# Mutations at the interface of a minibinder and a Nonomuraea dioxygenase family protein

The starting design was a 92-residue minibinder directed at a 2,4'-dihydroxyacetophenone dioxygenase family protein from Nonomuraea. All structures and binding effects described here were computed, and none was measured.

Target sequence: MHSSAQEELYLTASKVPWVPQGDGIYFKPLRINRRAGSWINLLKVQRAGRVNRHRHLGPVEAYVLEGSWRYLERDWVAKAGDFVFEADNDIHTLEVVGDAEMITLFSIHGPFEYLDDRDNIIGTETADSKLDRYVRHCEQFGIELAPIIF

Starting binder sequence: GVTVNLGLEKPDYKKTVGLDSPEEAKEVALSVIEQVKNEKGVEGLEPKRVIKRKNLEIYRLRFTYKGTRKVMYLIVNLTDRPDLYILMSNLN

The two are predicted to dock like this:
């Protein structure tokens, strides 16, 4: 009987591409779990960049590797070495602070939905949409898929 | 038998086919490869299993459909929640 025992992953992250997400936002996927609908990526956001207002349907963990950012909805600034946890259904707008781009490890447990000013859903990201972006990018640039898809 | 709608005429296409067992997921994936091979207008099919692991297989199919170069990925989930995720796009 195969148990649900997890396959291990060892990854040299420098071999995984930065995949453009648009608007100066790039992600480097480290694990995409289609079964759970979750993913782990490094996120890179250009200087003065923003991840527009959105709601996470599941919890989010983050560890800041470089630079600084804030959620417009909160009164703290996350900087290198800081850890952030947000419960499910959190709505936030990420803004890069200071003169440098930010890089943060995010563990995302479910879809997130971009919202307009009236909280209408105007876009959605899921484990499958991240998978789609990653696979299409690798095909476009002749990059072999890393063993990060589960 | 039942055929899977593959959307070969579209520049982008994706579809998830939920299945009852890992064995069926593998069988349907192989059936899709055969379906593409036999589809009128398909030429030069190059299938390859690009990932093989215990609970996942990914096949890449490169082919020409009615003069348009295409790539299709078959992501075969062999866990206790098996499915087949089909992702296709035009090649540039």
């Amino acid at each position: 009987m195969h148990s649900s025992a997890q396959e291990e992953l060892y990854l040299t992250a420098s071999k995984v591409p930065w995949v453009p997400q648009g608007d100066g936002i790039y992600f480097k996927p480290l694990r995409i779990n289609r079964r759970a609908g979750s993913w782990i990526n490094l996120l890179k956001v250009q200087r003065a960049g923003r991840v527009n207002r959105h709601r996470h349907l599941g919890p989010v963990e983050a560890y800041v590797l470089e630079g600084s950012w804030r959620y417009l909805e909160r009164d703290w600034v996350a900087k290198a070495g800081d850890f952030v946890f947000e419960a499910d259904n959190d709505i936030h707008t990420l803004e890069v602070v200071g003169d440098a781009e930010m890089i943060t490890l995010f563990s995302i447990h479910g879809p997130f939905e971009y919202l307009d000013d009236r909280d209408n859903i105007i876009g959605t990201e899921t484990a499958d949409s991240k998978l789609d972006r990653y696979v299409r990018h690798c095909e476009q640039f002749g990059i072999e898929l890393a063993p990060i898809i589960f | 038998g039942v055929t899977v709608n593959l959307g070969l005429e579209k520049p982008d296409y994706k579809k998830t086919v939920g299945l009852d067992s890992p064995e069926e997921a593998k069988e349907v994936a192989l059936s899709v490869i055969e379906q593409v091979k036999n589809e009128k207008g398909v030429e030069g099919l190059e299938p390859k299993r690009v990932i093989k692991r215990k609970n996942l297989e990914i096949y890449r199919l490169r082919f020409t459909y009615k003069g348009t170069r295409k790539v299709m990925y078959l992501i075969v989930n062999l866990t206790d929640r098996p499915d087949l995720y089909i992702l296709m796009s035009n090649l540039n």

The binder laid its strands against a target helix and the neighboring loops. Along the helix, binder Asp12, Lys14 and Arg62 formed salt bridges with target Arg136, Asp132 and Glu139, respectively, while binder Val71, Tyr73, Tyr85 and Leu87 supplied packing. Binder Asp83 and Asp80 paired with Arg34 and Arg35 in a target loop. The binder's second and third strands met the target's C-terminal tail and Glu7 near its N terminus.

## The fifth strand and the target's arginine loop

In round 1, mutating binder tyrosine 85 to valine gave a design that ranked worse than the start. On the fifth strand, the tyrosine had rested against target Arg34, Asp128, Leu131 and Asp132, hydrogen bonding to the last. The variant could not be placed reliably, but valine's short reach and lack of a hydroxyl were plausible causes.

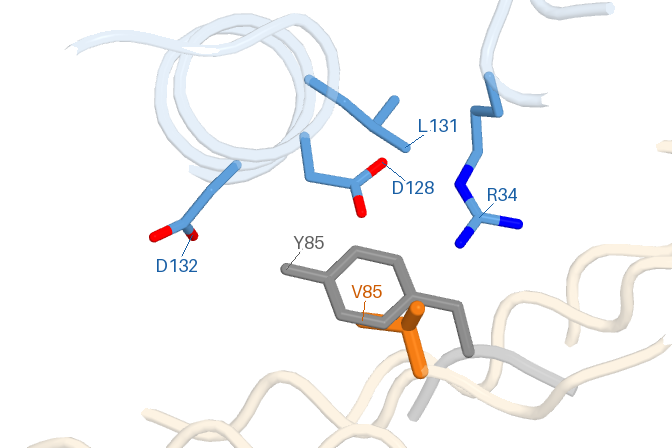
Binder tyrosine 85 (gray) to valine (orange), with target Arg34, Asp128, Leu131 and Asp132 in blue. Here and below, any dashes link polar atoms that lie close in one sampled model; the description keeps to bonds found in a majority of the models.

Round 2 changed binder aspartate 83 to glutamate, which was predicted to weaken binding greatly. The aspartate, on the same strand, had formed a salt bridge with target Arg34, and the variant had no dependable pose. Because glutamate keeps the charge but adds a methylene, the result suggested that side-chain length mattered here.

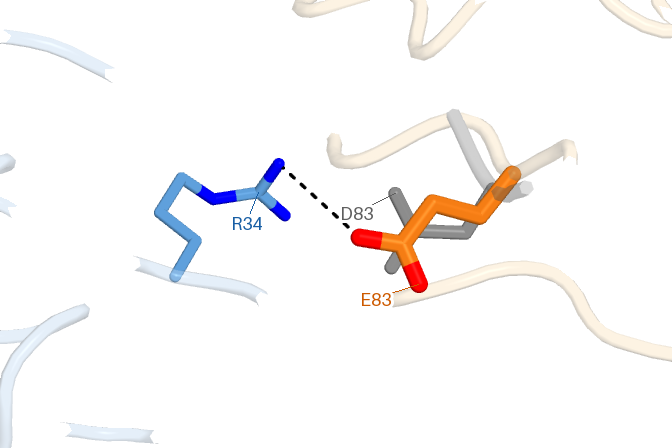
Binder aspartate 83 to glutamate, with target Arg34.

## The target's C-terminal tail and Arg34

Binder isoleucine 58 to leucine, in round 3, left the ranking essentially unchanged. From the third strand, isoleucine had packed against target Leu145 and Ile149, whereas leucine kept only Leu145. New packing of binder Ile51 on target Ile149 and binder Leu56 on target Phe150 may have compensated.

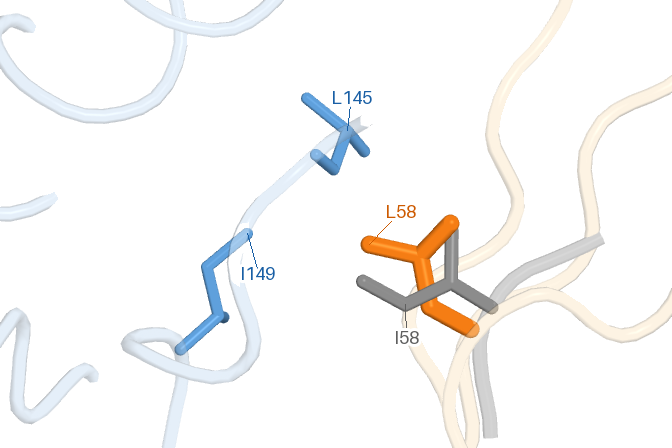
Binder isoleucine 58 to leucine, with target Leu145 and Ile149.

The round 4 mutation, binder aspartate 83 to leucine, ranked worse. Leucine could not form the salt bridge and only grazed target Arg34 and Arg35. Although binder Thr16 gained a hydrogen bond to Arg34, binder Asp80 lost its bridge to Arg35. Taken with round 2, this suggested that the position needed both a negative charge and a short side chain.

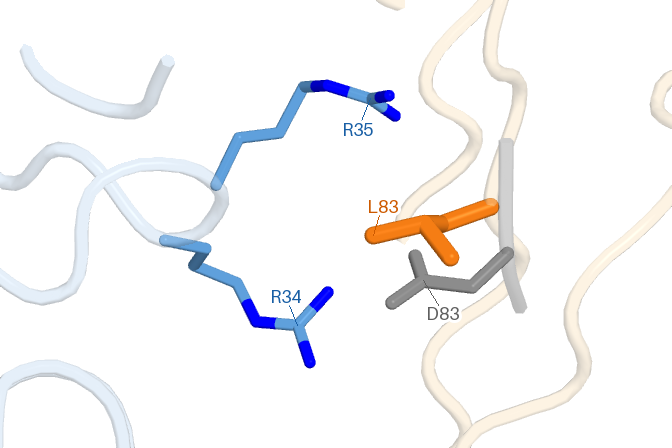
Binder aspartate 83 to leucine, with target Arg34 and Arg35.

Round 5 took binder isoleucine 51 to valine, with little effect on predicted binding. This second-strand residue had only brushed target Leu145 and Ala146, so there was probably little to lose when valine made no persistent contact. The starting design remained the best so far.

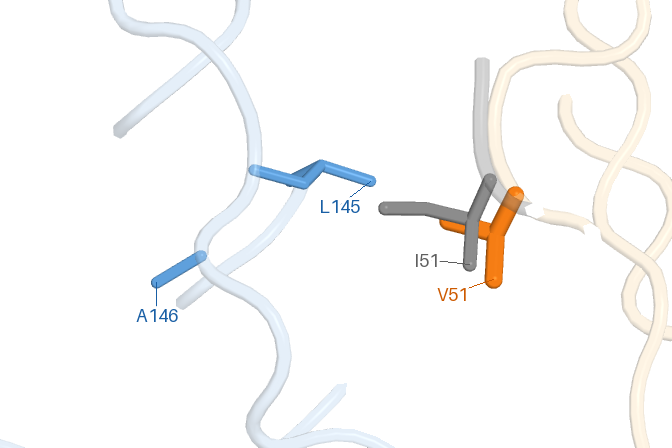
Binder isoleucine 51 to valine, with target Leu145 and Ala146.

In round 6, binder isoleucine 58 to valine ranked better and was carried forward. The smaller side chain gave up target Ile149 and scarcely reached Leu145, so its own contacts did not explain the gain. Elsewhere, binder Arg53 gained a hydrogen bond to the backbone of target Ile149, and binder Tyr73 and Ile75 gained packing on target Glu139 and Leu131, respectively. Less bulk may have let these residues settle closer, an option the similarly sized leucine would not have offered.

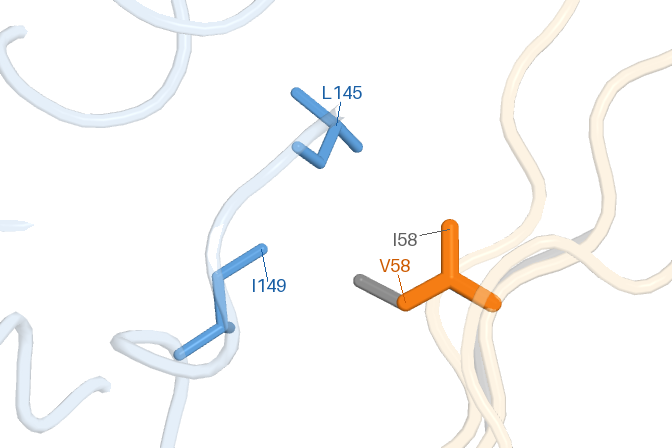
Binder isoleucine 58 to valine, with target Leu145 and Ile149.

## Around target Arg136 and Arg35

Changing binder aspartate 12 to serine in round 7 ranked far worse than the best design so far. The first-strand aspartate had formed a salt bridge with target Arg136, which neutral serine cannot do. No reliable pose emerged, consistent with that pair helping to anchor the binder on the helix.

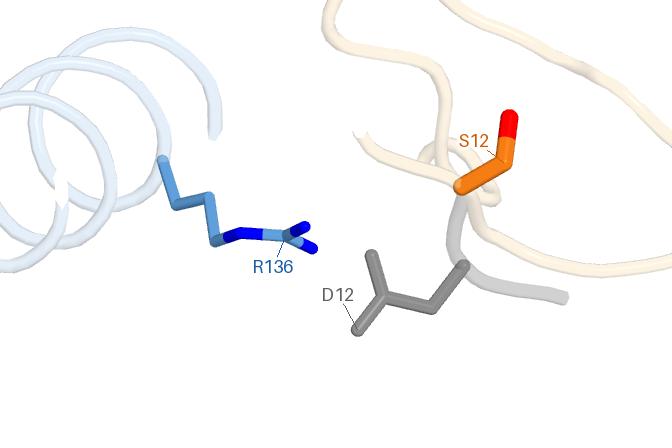
Binder aspartate 12 to serine, with target Arg136 and the variant laid onto the earlier design's pose.

Round 8 mutated binder serine 89 to tryptophan and was predicted to strengthen binding. This fifth-strand serine, initially hydrogen bonded to target Arg136, by now hardly touched it. Tryptophan packed against target Val135, Arg136 and Glu139, its broad ring being suited to covering both valine and the aliphatic stems of charged residues. This apparently outweighed the packing lost between binder Tyr85 and target Asp132 and between binder Leu91 and target Glu139. The design with Val58 and Trp89 became the best so far.

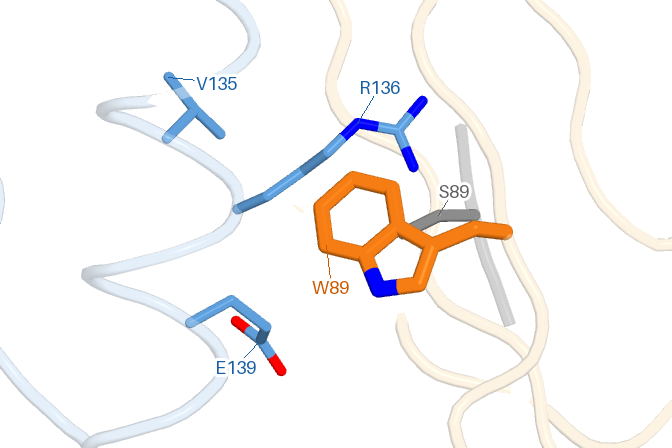
Binder serine 89 to tryptophan, with target Val135, Arg136 and Glu139.

A charge reversal in round 9, binder arginine 81 to glutamate, ranked worse. The loop arginine had packed against target Arg35 despite their like charges, yet the oppositely charged glutamate found no lasting partner. The pose shifted, and binder Asp12 and Lys14 lost their salt bridges to the helix. Arginine's packing may have been worth more than the repulsion cost.

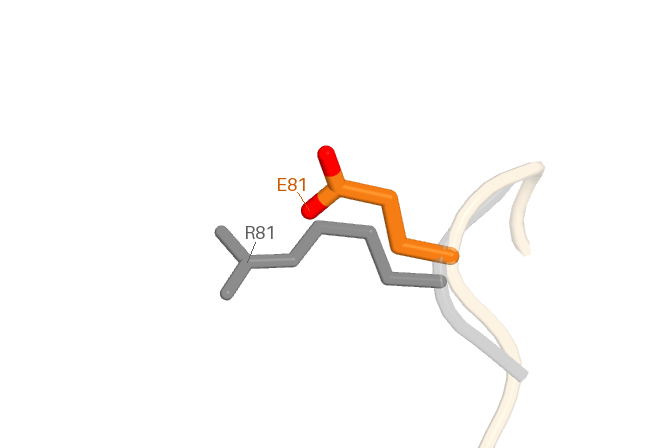
Binder arginine 81 to glutamate, with the old binder laid onto the new pose and no target residue close enough to be drawn.

## The helix from Asp132 to Glu139

In round 10, binder arginine 62 to methionine was predicted to weaken binding sharply. The third-strand arginine had formed a salt bridge with target Glu139, whereas methionine made only glancing contact. A long, flexible side chain was apparently insufficient without the positive charge.

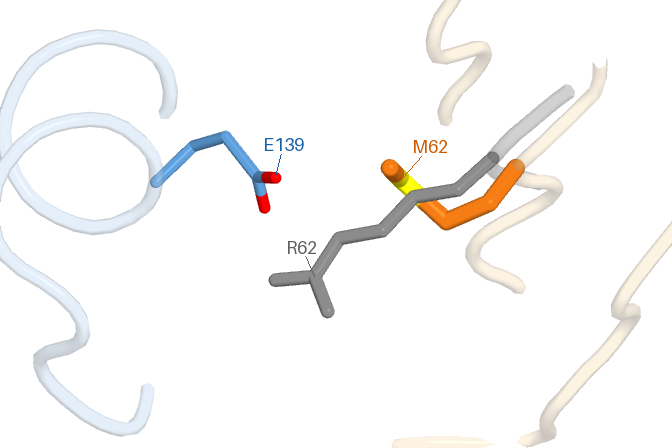
Binder arginine 62 to methionine, with target Glu139.

Binder leucine 87 to glutamine ranked about level in round 11 and was not kept. Leucine had packed from the fifth strand against target Asp132 and Val135. Glutamine lost Val135 but still packed on Asp132 and added a hydrogen bond to it, seemingly an even trade on this partly polar surface.

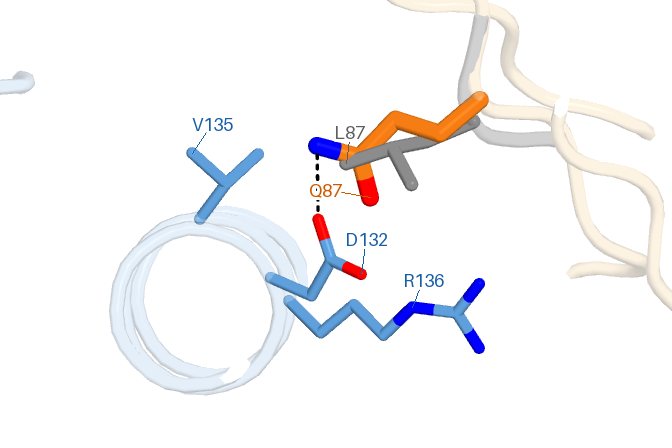
Binder leucine 87 to glutamine, with target Asp132, Val135 and Arg136.

With binder valine 71 to isoleucine, round 12 ranked far worse. The fourth-strand valine had sat against target Glu139, but isoleucine met Glu144 in a shifted pose. Binder Asp12 and Arg62 lost their salt bridges, and Asp12 landed near the like-charged Glu139. The site may have been too tight for an extra carbon.

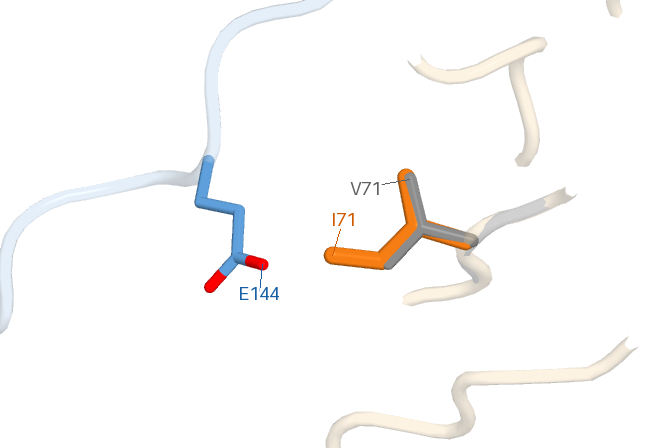
Binder valine 71 to isoleucine, with target Glu144 and the old binder laid onto the new pose.

Round 13 changed binder arginine 62 to asparagine, and the design ranked much worse. The bridge to target Glu139 gave way to a hydrogen bond with Glu144, the binder moved, and the salt bridges of binder Asp12 and Lys14 broke. The polar and nonpolar replacements at this position thus both pointed to a need for positive charge.

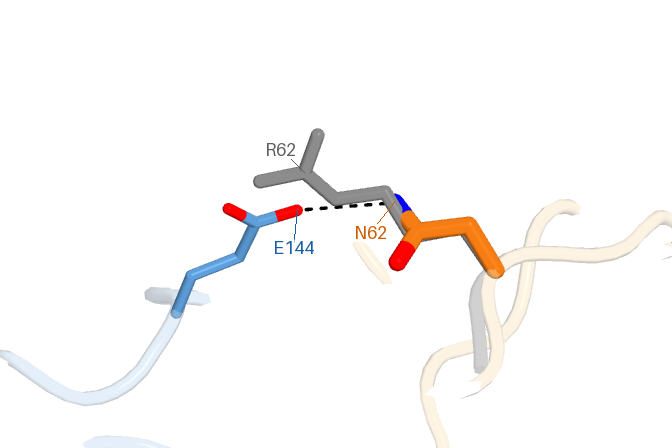
Binder arginine 62 to asparagine, with target Glu144 and the old binder laid onto the new pose.

## The target's N-terminal segment and helix face

In round 14, binder asparagine 55 to tyrosine was predicted to strengthen binding and joined Val58 and Trp89 in the best design so far. The loop asparagine had hydrogen bonded to target Ser3, while tyrosine packed against Ala5 and Glu7. Binder Arg53 and Lys54 also gained packing on Glu7, and Arg53 hydrogen bonded to the backbone of target Glu8. The ring probably gave this segment a broader surface to rest on.

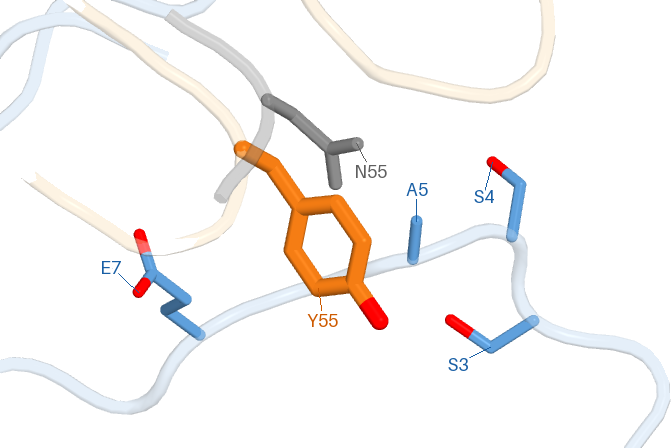
Binder asparagine 55 to tyrosine, with target Ser3, Ser4, Ala5 and Glu7.

Binder tyrosine 73 to asparagine ranked far worse in round 15. From the fourth strand, tyrosine had spanned target Val135, Glu139 and Leu145 and hydrogen bonded to Glu139. Asparagine retained only Val135, presumably being too short to link helix and tail. Binder Arg53 and Lys54 also lost interactions with target Glu7.

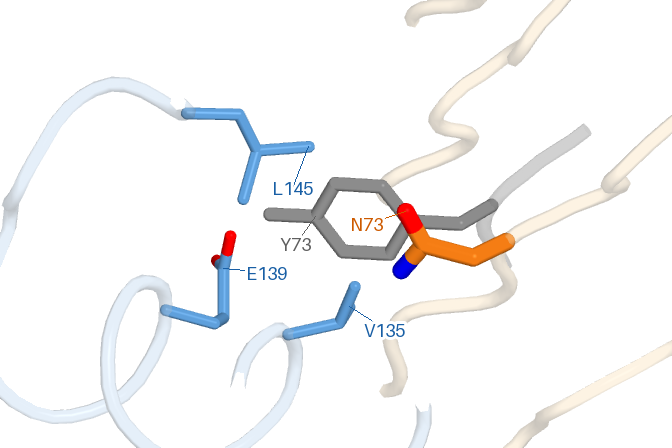
Binder tyrosine 73 to asparagine, with target Val135, Glu139 and Leu145.

## The resulting design and the target's preferences

The best design overall combined isoleucine 58 to valine, serine 89 to tryptophan and asparagine 55 to tyrosine. It ranked far better than the start, and its interface was predicted with confidence.

Final binder sequence: GVTVNLGLEKPDYKKTVGLDSPEEAKEVALSVIEQVKNEKGVEGLEPKRVIKRKYLEVYRLRFTYKGTRKVMYLIVNLTDRPDLYILMWNLN

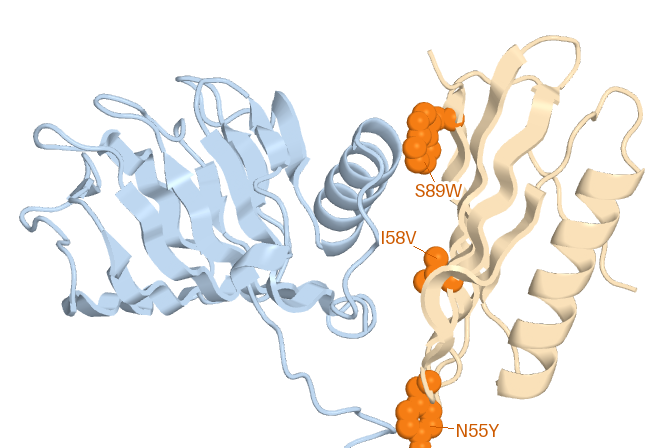
The final complex, with the target in pale blue, the binder in pale orange and side chains that differ from the start as orange spheres.

The predictions favored matched charges, with binder Asp12 facing target Arg136, binder Arg62 facing target Glu139, and the short binder Asp83 facing target Arg34. They also favored aromatic side chains, namely binder Tyr73, Tyr85 and Trp89 along the helix and Tyr55 against the N-terminal segment. Valine was preferred at binder positions 58 and 71, whereas positions 51 and 87 tolerated the substitutions tried. The changes to avoid, by these predictions, were neutralizing those salt bridges, lengthening Asp83, shrinking Tyr73 or Tyr85, enlarging Val71, and reversing the charge of binder Arg81 merely because a target arginine lay nearby.